Client: The target is a bacterial DUF4303 domain-containing protein.

Target sequence: MSDFPSVDFFRVLQRRMNDNSDKFRALGFTDSRAVFAVRADDELEDDRYFGAVFEVYDCTEICELEASEVEAYDPDWILEADCADWREMIANIRAEGAADSDHTLNRLSLLGHPFRIHGVDQTRVDVFHRQQLSYQEFFDQAAEG

Starting minibinder: DEEVERELALYAEAYLETGEAESEAEALAAMRGLADAVMSDEDTEEYEREMSKNPEGRSLFYRVVAFAFQLRR

Predicted complex (target, then binder):
Amino acid sequence: MSDFPSVDFFRVLQRRMNDNSDKFRALGFTDSRAVFAVRADDELEDDRYFGAVFEVYDCTEICELEASEVEAYDPDWILEADCADWREMIANIRAEGAADSDHTLNRLSLLGHPFRIHGVDQTRVDVFHRQQLSYQEFFDQAAEG
Amino acid sequence: DEEVERELALYAEAYLETGEAESEAEALAAMRGLADAVMSDEDTEEYEREMSKNPEGRSLFYRVVAFAFQLRR
Repeated sequence: MSDFPSVDFFRVLQRRMNDNSDKFRALGFTDSRAVFAVRADDELEDDRYFGAVFEVYDCTEICELEASEVEAYDPDWILEADCADWREMIANIRAEGAADSDHTLNRLSLLGHPFRIHGVDQTRVDVFHRQQLSYQEFFDQAAEG
Repeated sequence: DEEVERELALYAEAYLETGEAESEAEALAAMRGLADAVMSDEDTEEYEREMSKNPEGRSLFYRVVAFAFQLRR
């Protein structure tokens, strides 16, 4: 697995999701544009932004964005955290085979917790919550190595 | 178990903050009831309607449903 954060890391997850459609079909449809925002911290010098498009059972696009490109990308939702918090989540998935109860997106994005889910329109942000099992499984694909 | 109860308590705090629950006890009972309904494959429409009076409550409904589904796995 490529080092996180990188566009190659997300393209591995994309490939594994797209190769695993039976598993994702059981979780329901997806239909969203997303940005994964990795904030700079002691482990990362500059903020990194990764765009993704999810359609039905597939991730159809992964790209890297400059900060100035995020608004024009027009994401439905942005999942944002410090690099160290992203790496902790991913390390847990790799160690356990899937997120444990302390490291799910659902748990980590509660108010006062390290991740934030946001966007320009609450109805579009709600798409993340309605389809969250699929996005959790997308990141759980990091466990495959 | 204790970890499940801790998670439900976090959701109950969030529910109370929406202003839709009158007390911590009522909020916790609602979160337990929703999680139990999901785990027992029961109808959750009433919870959805009651929690969707504002966007924060609607988002919380989906979070609790997702949590309960993960417990079924």

Consultant: All structures and binding effects here are computed predictions, not measurements.

Client: What do Y11M and R63Y do to the starting binder?

Consultant: Computed binding goes down. The binder's original Tyr11 and Arg63 both hydrogen-bond to target Asn106 and rest against Leu110, with Arg63 also reaching Ser109 and His129. The candidate cannot be placed reliably on the target, and neither substitution can be blamed alone.

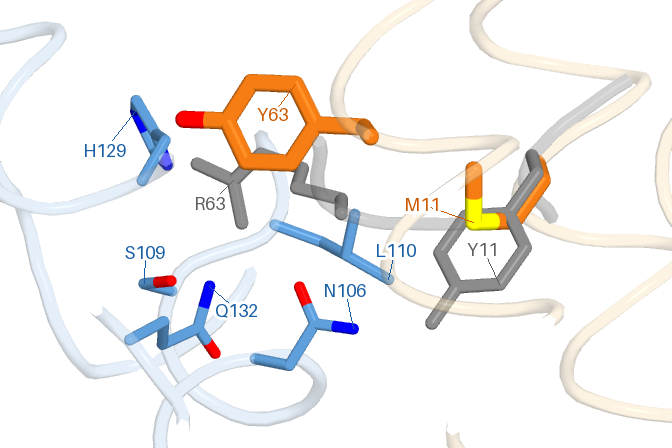
R63Y and Y11M are overlaid on the earlier pose, with old side chains gray, new ones orange, and target residues, including Asn106 and Leu110, blue. Throughout, dashed lines are the polar contacts of just the one model drawn; the text follows the consensus of the predictions, so the two can differ.

Client: What about R63Y with R49E?

Consultant: This pair is also predicted to bind worse, with no dependable pose. Binder Arg49 has no lasting target contact, so suspicion falls on the shared R63Y, though it is never tried alone.

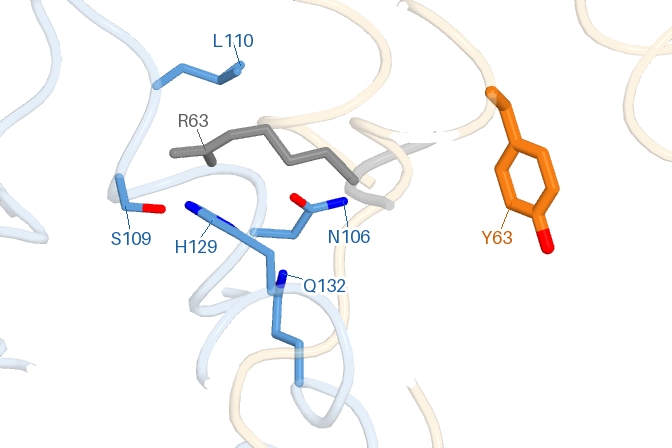
R63Y is overlaid on the earlier pose near target Asn106, Ser109 and His129.

Client: And R6S with E17K?

Consultant: Computed binding is about the same, so the start remains the running best. Binder Arg6 gives up a salt bridge to target Asp102, but also an unfavorable approach to the positive Arg107, and these effects may cancel. Binder Glu17 only grazes target Leu111, and neither new residue makes steady contact.

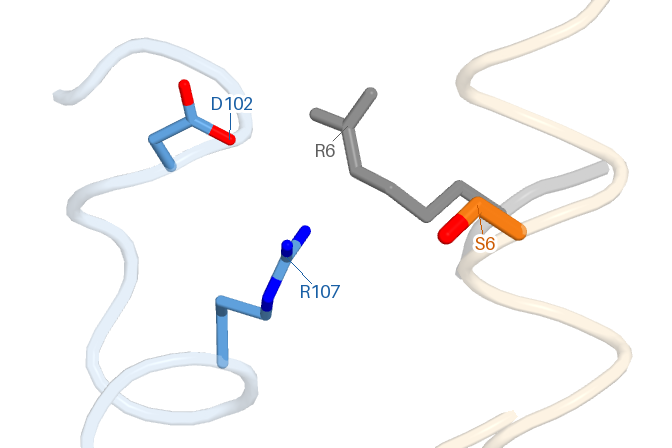
R6S is shown with target Asp102 and Arg107.

Client: How do R58K and A66H fare?

Consultant: They are predicted to impair binding. In the binder's fourth helix, Arg58 forms a salt bridge with target Asp126, and Ala66 sits against Leu133. Lysine's shorter reach or histidine's bulk could matter, but the new pose is too uncertain to say.

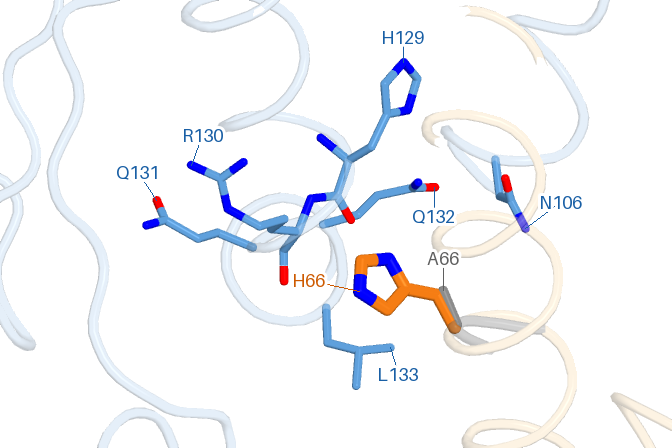
A66H is overlaid on the earlier pose near target His129, Gln132 and Leu133.

Client: What does R63H do alone?

Consultant: Computed binding goes up, making this the running best. Binder His63 keeps arginine's target partners, fits against Ser109 and adds a hydrogen bond to the Leu110 backbone. Elsewhere the binder gains packing with target Leu111 and Asp126, while losing its Gln122 contacts and the contact between its Leu10 and target Leu110. A compact ring that can hydrogen-bond may suit this partly polar site.

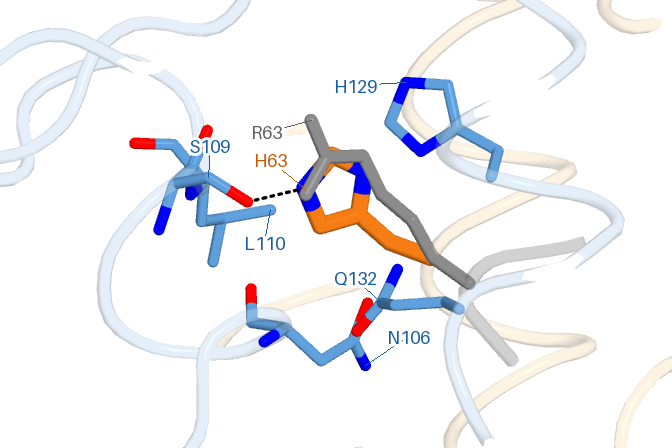
R63H is shown among target Asn106, Ser109, Leu110 and His129.

Client: From there, what about Y62F, H63F and R73V?

Consultant: That candidate is predicted to bind far worse. Beforehand, binder Tyr62 lies against target Asp126 and His129, while Arg73 only brushes the target. Phenylalanine cannot make the side-chain hydrogen bonds of His63, a plausible cost, but three substitutions and an unresolved pose leave the cause open.

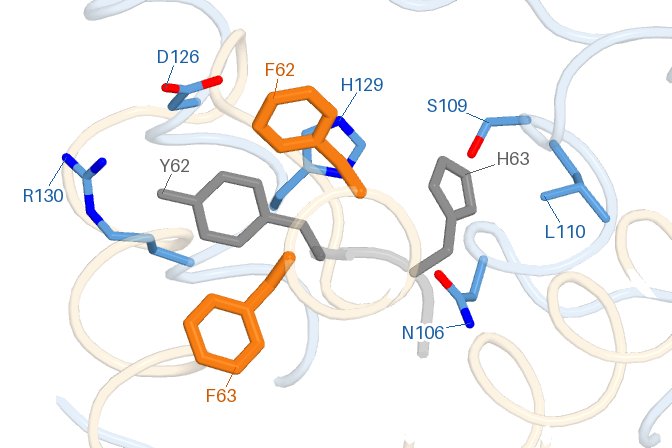
H63F and Y62F are overlaid on the earlier pose near target Ser109, Asp126 and His129.

Client: And Y62T by itself?

Consultant: Computed binding drops. No trustworthy pose emerges, but threonine is probably too short to replace the tyrosine ring against target Asp126 and His129.

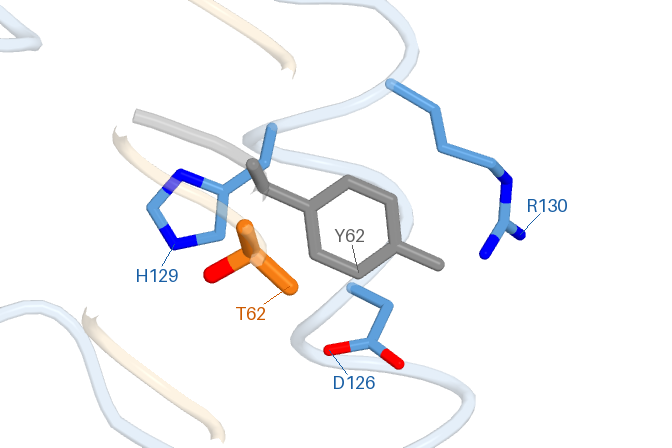
Y62T is shown with target Asp126, His129 and Arg130.

Client: What happens with S59V?

Consultant: It is predicted to improve binding, and joins R63H in the running best. Binder Ser59 now scarcely reaches target His129, whereas valine settles against it. The added nonpolar contact seems to outweigh a lost hydrogen bond between binder His63 and the target's Ser109 backbone.

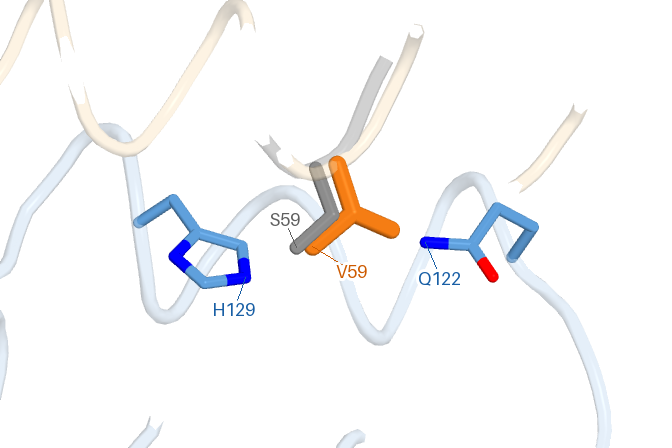
S59V is shown with target Gln122 and His129.

Client: How about E7F, Q70L and R72K?

Consultant: Computed binding falls sharply. Binder Glu7 loses its salt bridge to target Arg107. Binder Gln70 originally lies against target Leu133, and Arg72 has no steady partner on the target. With no reliable pose for the replacements, the contacts do not identify the cause.

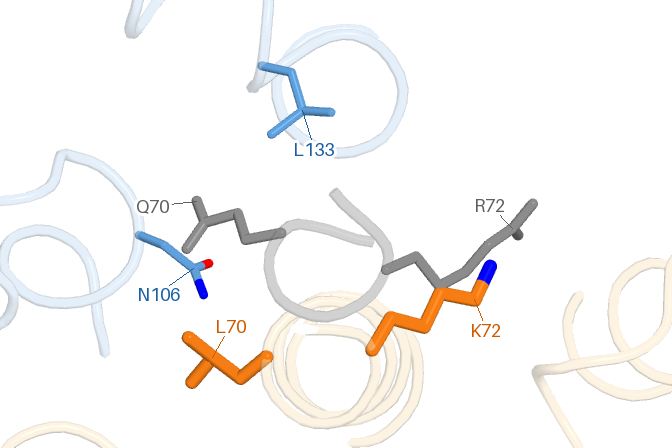
Q70L and R72K are overlaid on the earlier pose near target Asn106 and Leu133.

Client: And E56L, H63N and A66D?

Consultant: These are predicted to impair binding severely, and the placement is uncertain. Binder Glu56 and Ala66 make only glancing contacts, while His63 nestles among target Asn106, Ser109, Leu110 and His129. Losing that ring or putting a charge beside it could be costly, but neither is isolated.

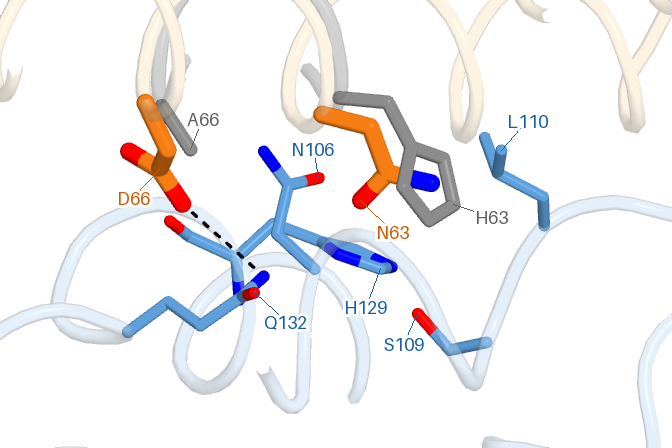
H63N and A66D are shown with target Asn106, His129 and Gln132.

Client: What does D1S do?

Consultant: Computed binding is essentially unchanged, and the substitution is not kept. Neither residue at this end of the binder holds a target contact.

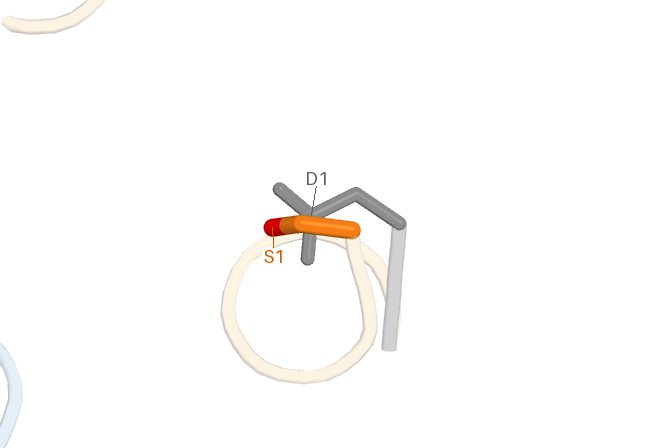
D1S is shown with no target residue close enough to draw.

Client: What about F67E?

Consultant: The candidate is predicted to bind much worse. Binder Phe67 only skims target Asn106, and glutamate actually gains a hydrogen bond to it, so the contacts do not explain the loss. Perhaps phenylalanine supports the binder's fold, or the charge is costly to shield from water.

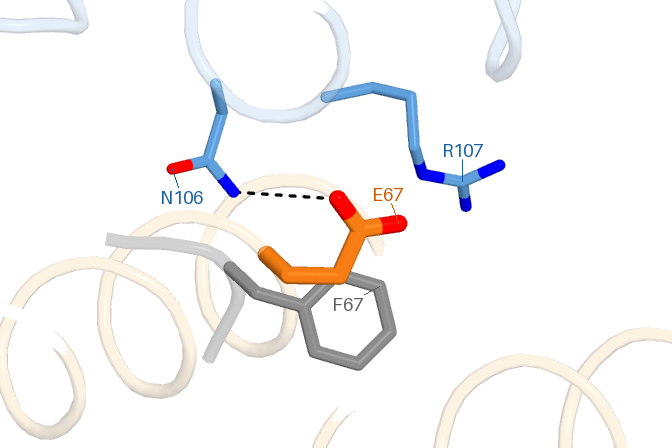
F67E is shown with target Asn106 and Arg107.

Client: And Y11E?

Consultant: Computed binding goes down steeply. Binder Tyr11 hydrogen-bonds to target Asn106 and leans on Leu110. The new contacts are unknown, but a charged glutamate is probably a poor substitute for a ring beside leucine.

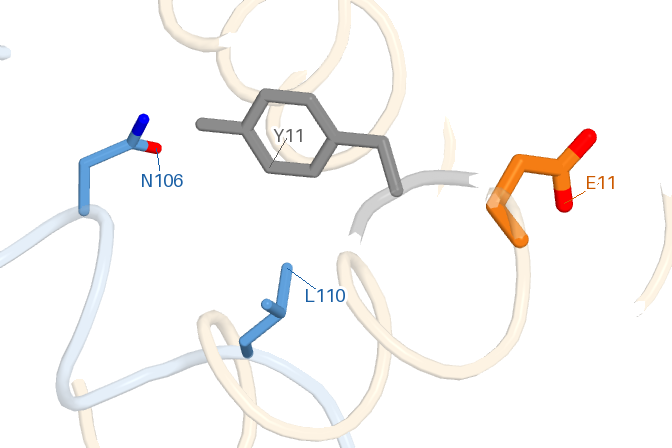
Y11E is overlaid on the earlier pose near target Asn106 and Leu110.

Client: How do E7F, A66N and Q70L fare?

Consultant: Computed binding rises greatly, and all three enter the running best. Binder Phe7 trades the salt bridge for packing against target Ser101 and Arg107, whose flat charged group can suit an aromatic ring. Binder Asn66 fits against target Asn106 and Gln132, which alanine hardly reaches, and hydrogen-bonds to the His129 backbone. Binder Leu70 keeps target Leu133 and adds Thr104. Meanwhile, target Asn106 loses its hydrogen bond to binder Tyr11 and its packing with His63.

E7F and Q70L also appear in the much poorer candidate with R72K. The difference could mean that A66N helps, that R72K harms, or both.

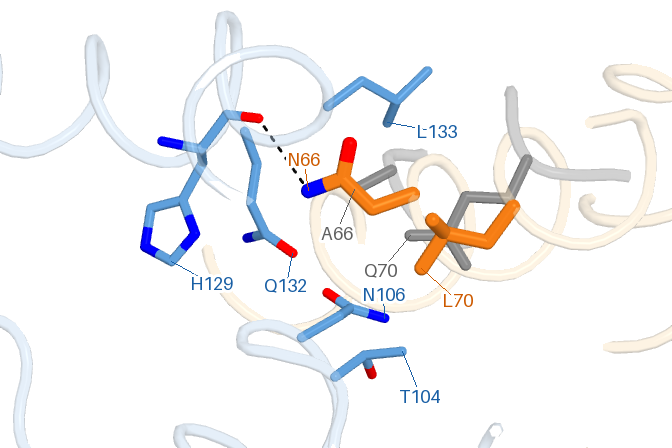
A66N and Q70L are shown with target Thr104, Asn106, His129, Gln132 and Leu133.

Client: What about R6K?

Consultant: It is predicted to bind worse. Lysine keeps the salt bridge to target Asp102, so the contacts offer no explanation. Serine here, paired with E17K, makes little difference in the starting design, so any preference for arginine may depend on its neighbors.

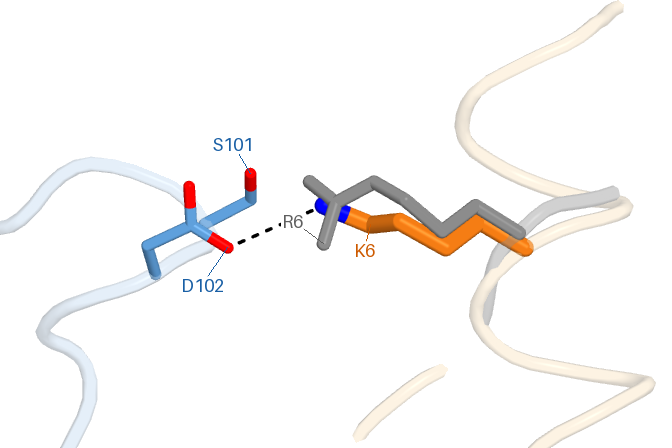
R6K is shown with target Ser101 and Asp102.

Client: And A14E with A35Y?

Consultant: Together they are predicted to improve binding, and both are kept. Binder Glu14 lies against target Leu111, which alanine only grazes, while Tyr35 makes no steady target contact. Binder Leu70 gains target Gln136, and binder Tyr62 loses target Asp126. Glutamate's longer reach may help, though an indirect effect of Tyr35 cannot be excluded.

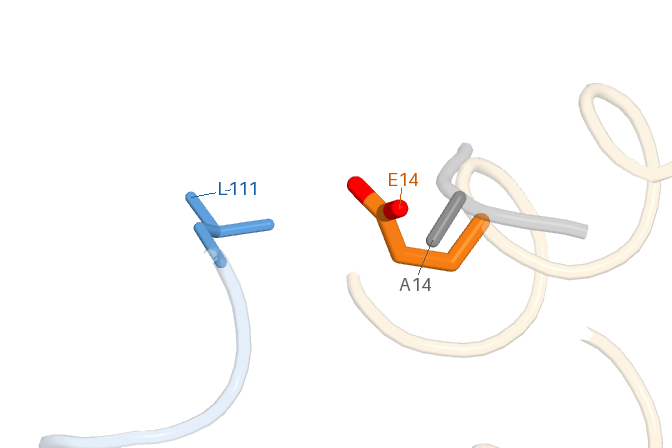
A14E is shown with target Leu111.

Client: Which design is best overall?

Consultant: That last candidate, which is predicted to bind far better than the start and has a confidently modelled interface. It carries E7F, A14E, A35Y, S59V, R63H, A66N and Q70L.

Final sequence: DEEVERFLALYAEEYLETGEAESEAEALAAMRGLYDAVMSDEDTEEYEREMSKNPEGRVLFYHVVNFAFLLRR

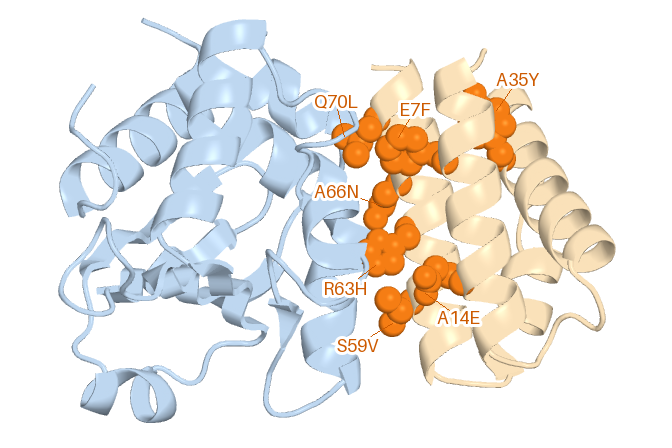
The final complex has the target pale blue, the binder pale orange, and side chains that differ from the start as orange spheres.

Client: What does this target want from a binder?

Consultant: The predictions favor an interface carried by the binder's first and fourth helices. On the fourth, single substitutions support a compact polar ring, His63, beside target Asn106 and Leu110, plus nonpolar Val59 and aromatic Tyr62 against target His129. Polar Asn66 by the target's His129 backbone and nonpolar Leu70 on its Leu133 are favored as a group with Phe7. Binder Phe69 also covers Leu133, while Arg58 and Arg73 pair with target Asp126 and Asp140.

On the first helix, the predictions favor Arg6 opposite target Asp102, and a largely nonpolar face of Phe7, Leu10 and Tyr11 over target Arg107 and Leu110. Binder Glu14, supported only alongside Tyr35, extends the contact to target Leu111.

They disfavor glutamate at binder positions 11 and 67, threonine at 62 and lysine at 6. Tyrosine, phenylalanine or asparagine at 63 and histidine or aspartate at 66 also look risky, though each appears only in combination with other substitutions.